# Antibody substitutions against a PRC-barrel domain-containing protein

The target is a PRC-barrel domain-containing protein: MSDSIWGYQPTTGHTAGTDLIGYKVEATDGSIGKVDKHSDDVNSSYLVVDTGVWIFGKHVLLPAGTVKTVDQAERKIYVDLTKEQIKDSPEFDKDKHAGDAGYHEQVGSYYQSHRRV

The starting antibody Fv, numbered sequentially along each chain: VH: QVQLVQSGAEVKKPGASVKVSCKASGYTFTDYFIHWVRQAPGQGLEWMGRIHARTELIKYAPRLQDRVTMTRDTSTSTVYMELSSLRSEDTAVYYCARLTSADDKKMYWGQGTTVTVSS VL: DVVMTQSPLSLPVTLGQPASISCKSSQSLVDFDGELELNWFQQRPGQSPRRLIYEGSNRDSGVPDRFSGSGSGTDFTLKISRVEAEDVGVYYCMQDLDALRTFGQGTRLEIK

Here is the predicted structure of the unmutated complex.
């Protein structure tokens, strides 16, 4: 069993190799945006979400361990977080942070602390 | 073909509970949410909540969240809705439904289950 | 909570005449994508509901083209260009923005 925040849980319905670009992402209390890109790398799986007008002009990075359900029939991803928790996460710069180990450690620690809620 | 078949009619007294089943067939049960919608006699439709068949991801209507419980059994492809502390205003036809916003997916409704709450 | 308000609640119509049903939401139903999260359902007497319109204006499969949906933001309209006997029933708008669903009160269409 992997407790890594950077891996999909087996119960999510995620299938490796599925193109998740364009899936709508839903927090527990509403939609937050669409998947812009994603990584399925072992122990470094995540989503980059375009938040549209919600957080104007911003993207957020969500580690795969925050995903509750991948719903291929509706092309939606449900995460076990509130919109406030996602908005309060370490600010993501899509041009600098996607491959930045320091940012990944920071955001991983943030979401790991919220898994228990 | 996709079918949602519900359990039979129930008559209950105030304060009791009712558990309605909805058996799905003709599609991959674990890929979809099942919704519950009720309709009191002569009244409109009221959404009660939804449950994802794979993960049991649930959302309840706020008016009912203290009294409604939804569960599922993947081995029988069945969803359950239980409503507790029944009142006379809970008299209604209860529908399960596979509701989707996807353009190429149809919505399907169960036949309805009449629940009557009378003293 | 999003409140959906329909008008009229009762709509007697002469066969072959147009009908128009209004639905108003307490908040905008435009999602982050610009899509309208508003559906119209028809419930014929003694039957389960069926969807007529999704995303404000798109007809569902098998729905006759005499049905049309329009609107923006918080104000939505379902139109039937020429009412037929089979159109008798109750019509509901429903919002599906975010996680919750809310129906309007329903509009009962009758042939007078």
């Amino acid at each position: 069993m992997s407790d890594s925040i950077w891996g999909y849980q087996p119960t999510t319905g995620h299938t490796a190799g599925t193109d998740l670009i364009g899936y709508k992402v839903e927090a527990t209390d509403g939609s937050i945006g669409k998947v812009d890109k994603h990584s399925d790398d072992v122990n470094s799986s995540y989503l980059v979400v375009d938040t549209g007008v919600w957080i104007f002009g911003k993207h957020v990075l969500l580690p795969a361990g925050t995903v509750k359900t991948v719903d291929q029939a509706e092309r939606k991803i449900y995460v076990d977080l509130t919109k406030e928790q996602i908005k309060d996460s370490p600010e993501f710069d899509k041009d600098k942070h996607a491959g930045d180990a320091g940012y990944h450690e920071q955001v991983g620690s943030y979401y790991q602390s919220h898994r228990r809620v | 073909q996709v079918q949602l078949v519900q359990s039979g009619a129930e008559v209950k007294k105030p304060g009791a509970s009712v558990k309605v089943s909805c058996k799905a067939s003709g599609y991959t049960f674990t890929d979809y949410f099942i919704h519950w919608v009720r309709q009191a006699p002569g009244q409109g439709l009221e959404w009660m909540g939804r449950i994802h068949a794979r993960t049991e991801l649930i959302k309840y209507a706020p008016r009912l969240q203290d009294r409604v419980t939804m569960t599922r059994d993947t081995s029988t492809s069945t969803v359950y809705m239980e409503l507790s502390s029944l009142r006379s205003e809970d008299t209604a036809v209860y529908y399960c439904a596979r509701l989707t916003s996807a353009d190429d997916k149809k919505m399907y409704w169960g036949q309805g289950t009449t629940v009557t709450v009378s003293s | 909570d999003v409140v959906m308000t329909q008008s009229p609640l009762s709509l007697p119509v002469t066969l072959g005449q147009p009908a128009s049903i209004s639905c108003k939401s307490s908040q905008s139903l435009v999602d982050f994508d610009g899509e309208l999260e508003l559906n119209w359902f028809q419930q014929r007497p003694g039957q389960s509901p069926r969807r007529l319109i999704y995303e404000g204006s798109n007809r569902d499969s098998g729905v006759p083209d005499r049905f049309s949906g329009s609107g923006s933001g918080t104000d939505f309209t379902l139109k039937i260009s020429r009412v037929e006997a089979e159109d008798v029933g109750v019509y509901y708008c429903m919002q599906d923005l975010d996680a919750l669903r809310t129906f309007g009160q329903g509009t009962r269409l009758e042939i007078k």

All structures and binding outcomes here are computed predictions, with no laboratory measurement behind them.

## 1. Light position 98

The first candidate changes light aspartate 98 to tryptophan in CDR-L3, where the aspartate rests against target Gly30. Predicted binding is reduced, so the start remains the working design. The variant cannot be docked with confidence; a bulky indole may simply not fit so close to the target's backbone.

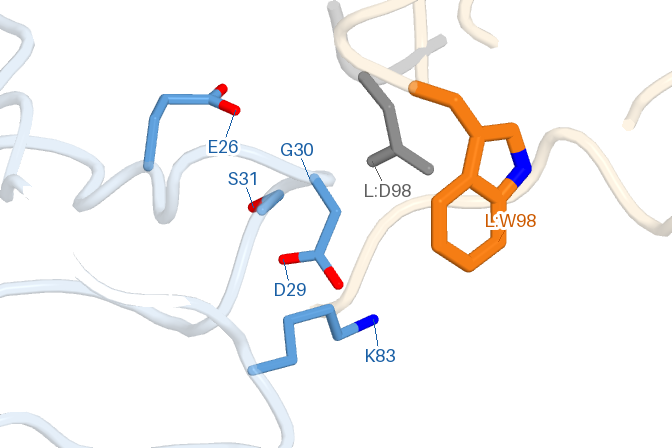
Light aspartate 98 (gray) to tryptophan (orange), with target Glu26, Asp29, Gly30, Ser31 and Lys83 in blue. The close-ups each come from a single predicted structure, whose polar contacts are dashed; the discussion ignores those that don't recur across predictions.

## 2. Heavy position 52

Heavy histidine 52 to asparagine replaces a CDR-H2 ring that lies against target Thr69. Predicted binding is far weaker, and the histidine stays. No reliable complex emerges, but asparagine's polarity is probably no replacement for the ring's packing surface.

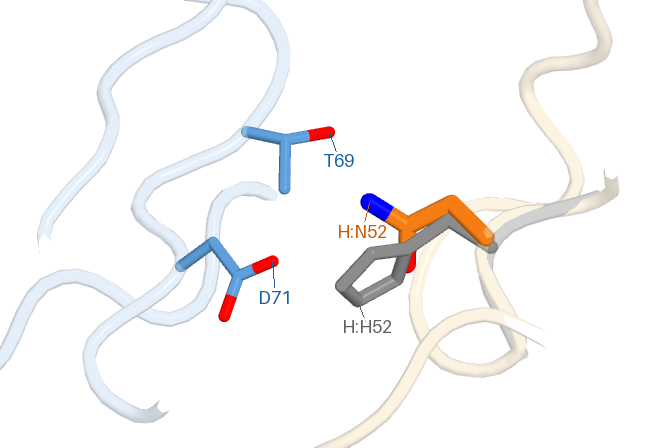
Heavy histidine 52 to asparagine, overlaid on the earlier design's pose, with target Thr69 and Asp71.

## 3. Heavy position 33

Heavy phenylalanine 33 to tyrosine adds a hydroxyl to the CDR-H1 ring touching target Tyr78. This candidate badly underperforms in silico and is dropped. Its placement is uncertain, though the hydroxyl could lack room or a hydrogen-bond partner.

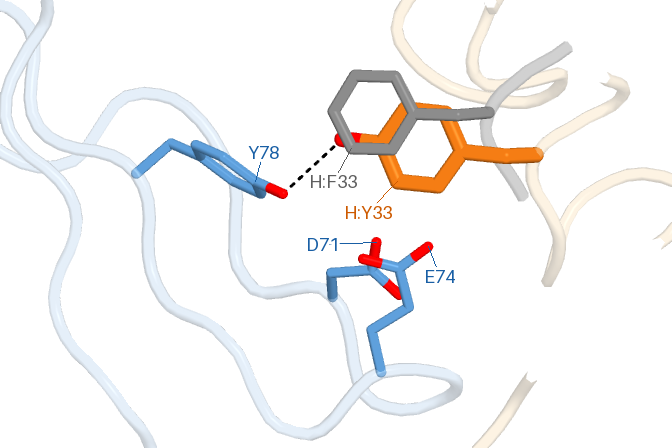
Heavy phenylalanine 33 to tyrosine, with target Asp71, Glu74 and Tyr78.

## 4. Heavy position 32

Next door, heavy tyrosine 32 to phenylalanine removes the hydroxyl from a ring contacting target Ala73. Predicted binding is essentially unchanged, and the working design keeps tyrosine. Phenylalanine also meets Ala73, suggesting the ring is enough for that contact. Heavy Lys59 gains a hydrogen bond to the target's Thr28 backbone, without evident benefit.

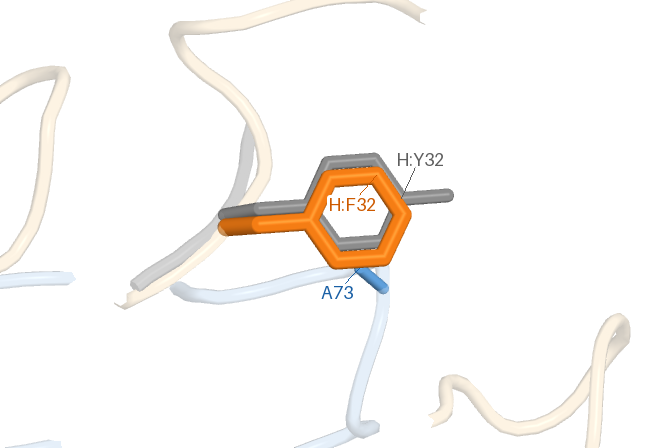
Heavy tyrosine 32 to phenylalanine, beside target Ala73.

## 5. Heavy position 57

In CDR-H2, heavy leucine 57 to aspartate puts a charge where a hydrophobic side chain leans on target Tyr78. Predicted binding is improved, making this the working design.

The aspartate instead sits against target Lys68 and Thr69 and hydrogen-bonds to the threonine. A short acid likely suits this polar, positively charged stretch of strand. Elsewhere, heavy Lys59 bonds to the target's Thr28 backbone, and light Asp98 loses contact with target Gly30.

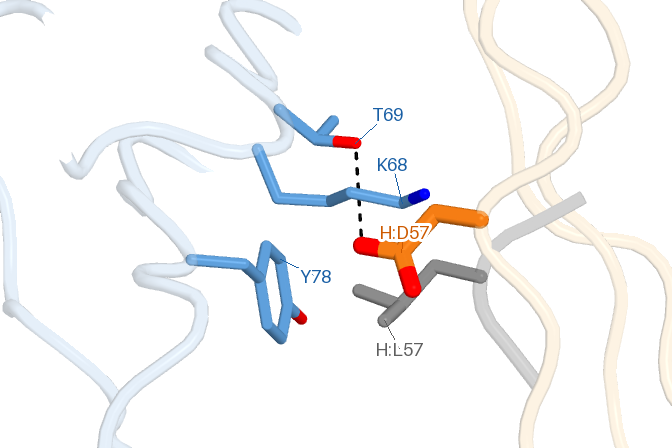
Heavy leucine 57 to aspartate, with target Lys68, Thr69 and Tyr78.

## 6. Heavy position 99

Heavy leucine 99 to asparagine alters a CDR-H3 residue that only grazes target Glu74. The substitution is predicted to boost binding and is carried forward. Asparagine hydrogen-bonds to Glu74, which probably explains the gain: at a similar size, its amide offers the carboxylate a donor that leucine lacks.

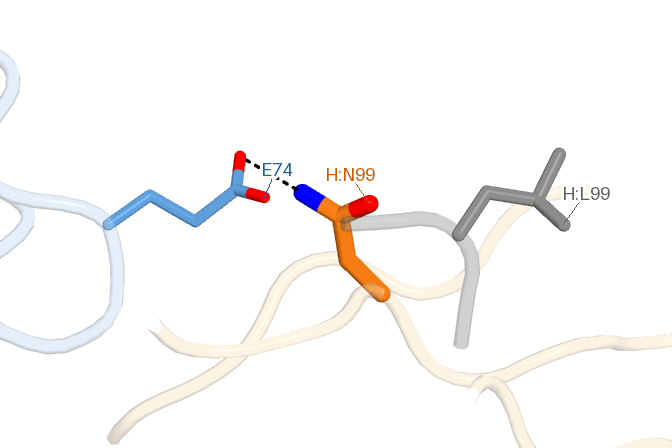
Heavy leucine 99 to asparagine, beside target Glu74.

## 7. Heavy position 57

This candidate takes heavy aspartate 57 to tryptophan. In the working design, the aspartate now forms a salt bridge with target Lys68 alongside its hydrogen bond to Thr69. Predicted binding is sharply reduced, so aspartate stays.

Tryptophan spreads across target Thr28, Lys68, Thr69, Tyr78 and Asp80 but makes neither polar interaction. Broader contact apparently cannot compensate for losing them.

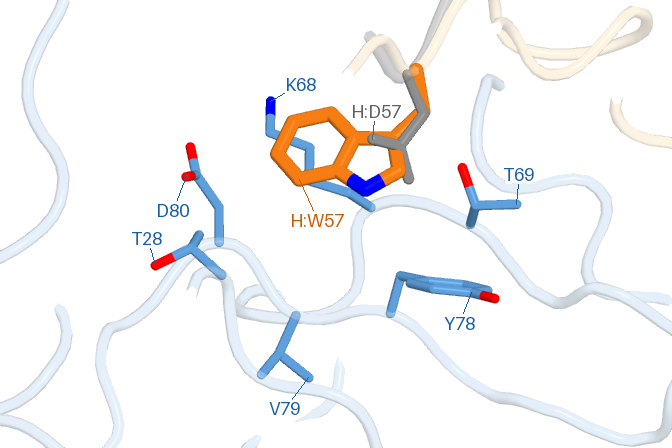
Heavy aspartate 57 to tryptophan, with target Thr28, Lys68, Thr69, Tyr78 and Asp80.

## 8. Heavy position 57

Heavy aspartate 57 to leucine puts the starting residue back in place of the acid bonded to target Lys68 and Thr69. Predicted binding is weaker, and the reversion is discarded. Leucine touches target Lys68 and Tyr78 without either bond, suggesting that aspartate's polar contacts still matter with heavy Asn99 present.

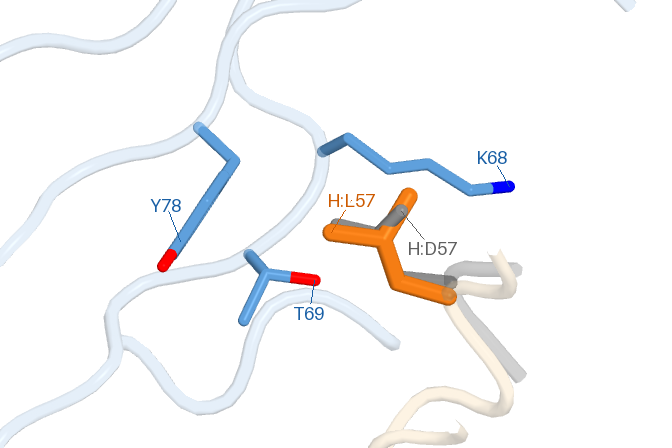
Heavy aspartate 57 to leucine, with target Lys68, Thr69 and Tyr78.

## 9. Heavy position 55

Heavy threonine 55 to leucine changes a CDR-H2 residue that nestles against target Thr12 and Thr69, hydrogen-bonding to the latter. This is predicted to diminish binding greatly, and threonine is retained. There is no trustworthy structure to inspect, but both the missing hydroxyl and the extra bulk are plausible causes.

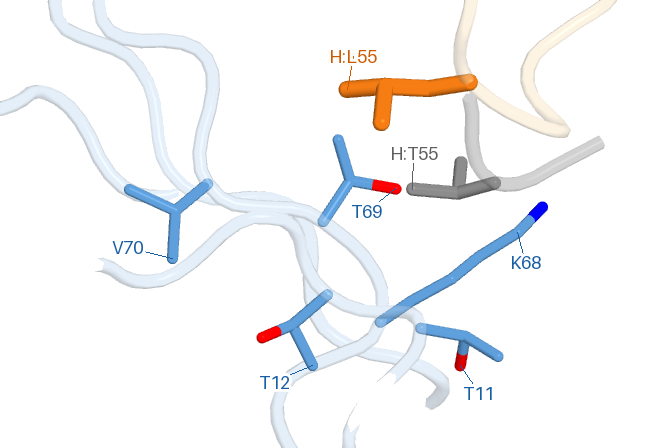
Heavy threonine 55 to leucine, with target Thr11, Thr12, Lys68, Thr69 and Val70.

## 10. Heavy position 57

Heavy aspartate 57 to glutamate lengthens the acid engaging target Lys68 and Thr69 by a methylene. In silico, it underperforms the working design by a wide margin and is set aside.

Glutamate still touches Lys68, but the salt bridge and the Thr69 contacts disappear, while heavy Arg50 comes against target Tyr78. Charge alone seems insufficient: the carboxylate probably has to sit at aspartate's reach.

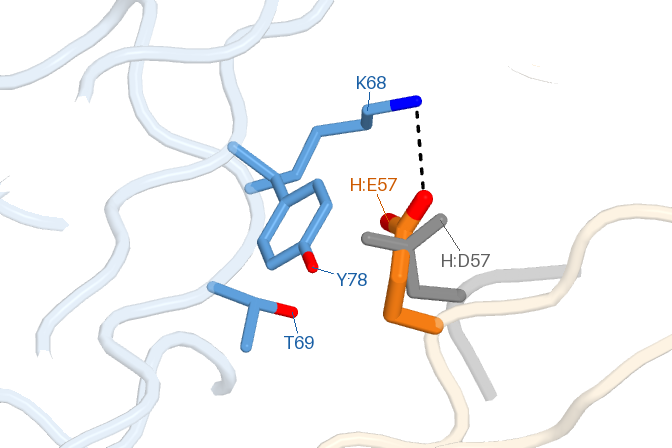
Heavy aspartate 57 to glutamate, with target Lys68, Thr69 and Tyr78.

## 11. Heavy position 101

Heavy serine 101 to phenylalanine enlarges a CDR-H3 residue lying against target Ala73. Predicted binding is much weaker, so serine remains.

The ring finds no consistent partner on the target. Heavy Asn99 gains packing against target Glu74, and the heavy Thr100 backbone bonds to it, but heavy Ala102 loses contact with target Arg75. The loop may be shifting to accommodate an oversized side chain.

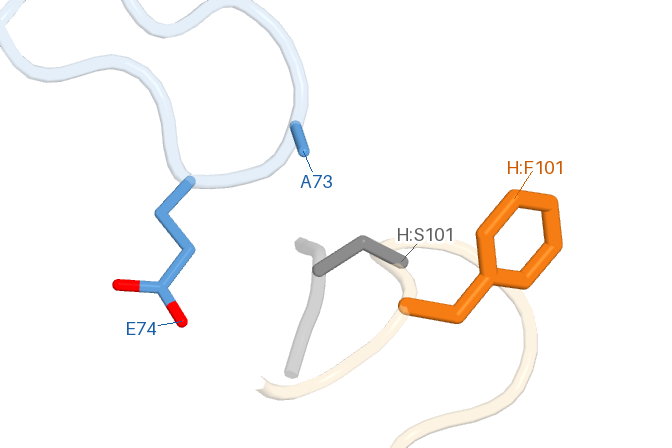
Heavy serine 101 to phenylalanine, with target Ala73 and Glu74.

## 12. Light position 97

Light leucine 97 to glycine removes a CDR-L3 side chain at a position that just brushes target Ser31. This candidate outperforms the working design in silico and replaces it.

Glycine only skims target Asp29 and Gly30, so its own contacts do not explain the gain. New packing appears elsewhere: heavy Thr55 with target Thr11, heavy Ala102 with target Glu74, and light Phe32 with target Thr51. Light Glu37 loses its salt bridge to target Lys24. Less bulk or a more flexible backbone may let the antibody settle differently.

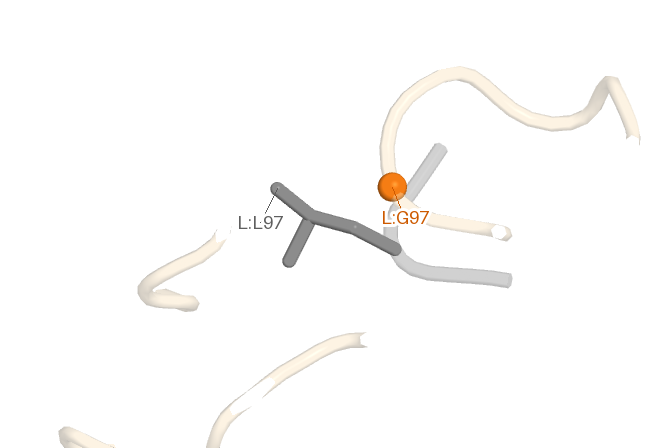
Light leucine 97 to glycine, with no target residue near enough to draw.

## 13. Light position 99

Light alanine 99 to arginine introduces a long cation where CDR-L3 touches target Asp29. Predicted binding is reduced, and alanine is kept.

On the target, arginine hydrogen-bonds to the backbones of Glu26, Ala27 and Val79, contacts Thr28 and Tyr78, and forms a salt bridge with Asp80. Losses elsewhere may outweigh all this: heavy Lys59 gives up its bond to target Thr28, light Phe32 leaves target Thr51, and light Glu55 loses its salt bridge with target Lys24.

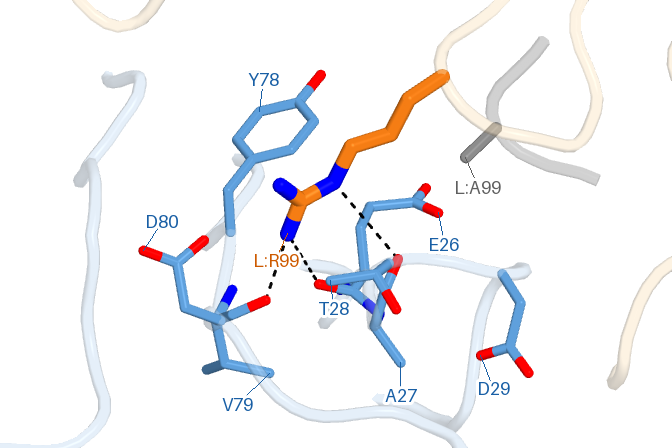
Light alanine 99 to arginine, with target Glu26 through Asp29 and Tyr78 through Asp80.

## 14. Heavy position 102

Heavy alanine 102 to valine adds branching to a CDR-H3 residue that touches target Glu74 and Arg75 and shares a backbone hydrogen bond with target Ala73. Predicted binding is about the same, so alanine stays. Valine preserves those contacts, which may explain the tolerance, although heavy Asp103 loses its salt bridge to Arg75.

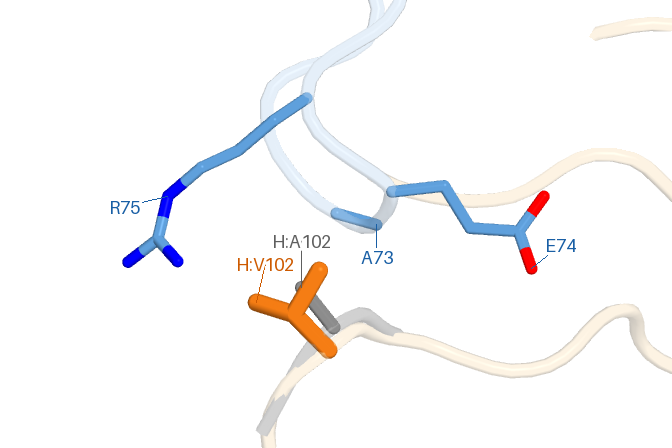
Heavy alanine 102 to valine, with target Ala73, Glu74 and Arg75.

## What the predictions favor

The best design is candidate 12, combining heavy leucine 57 to aspartate, heavy leucine 99 to asparagine and light leucine 97 to glycine. Its predicted binding is far stronger than the start's, and its interface is modelled with confidence.

Its sequence: VH: QVQLVQSGAEVKKPGASVKVSCKASGYTFTDYFIHWVRQAPGQGLEWMGRIHARTEDIKYAPRLQDRVTMTRDTSTSTVYMELSSLRSEDTAVYYCARNTSADDKKMYWGQGTTVTVSS VL: DVVMTQSPLSLPVTLGQPASISCKSSQSLVDFDGELELNWFQQRPGQSPRRLIYEGSNRDSGVPDRFSGSGSGTDFTLKISRVEAEDVGVYYCMQDGDALRTFGQGTRLEIK

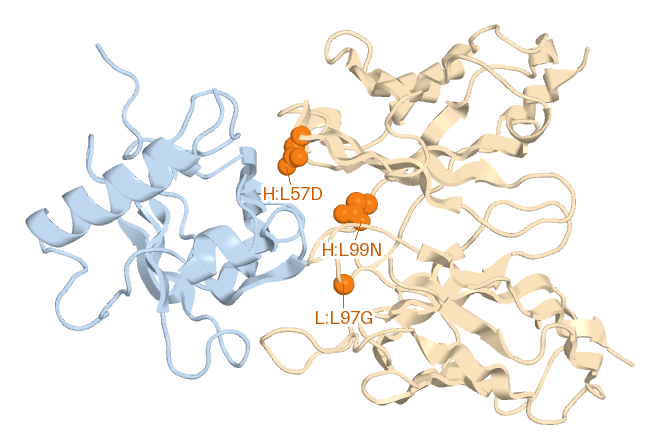
The final complex, with the target pale blue, the antibody pale orange and side chains that differ from the start as orange spheres.

Around target Lys68 and Thr69, the predictions favor closely fitted polar residues: heavy His52, Thr55 and Asp57, where aspartate beats leucine, tryptophan and even glutamate. Target Tyr78 is better served by phenylalanine than tyrosine at heavy 33, whereas Ala73 accepts either at heavy 32.

Along target Ala73 to Arg75, they favor a hydrogen-bond donor at heavy 99 and a small residue at heavy 101, with alanine or valine at heavy 102 supplying a backbone bond.

In the light chain, small residues do better at 97 and 99. Light Asp31, Glu35 and Glu55 pair with target Lys24, light Asp33 pairs with target Lys34, and light Phe32 covers the strand carrying that lysine, though these positions are untested.

The predictions argue against adding bulk at heavy 55, 57 or 101 and light 98 or 99, and against trading well-placed polar bonds for a larger contact surface.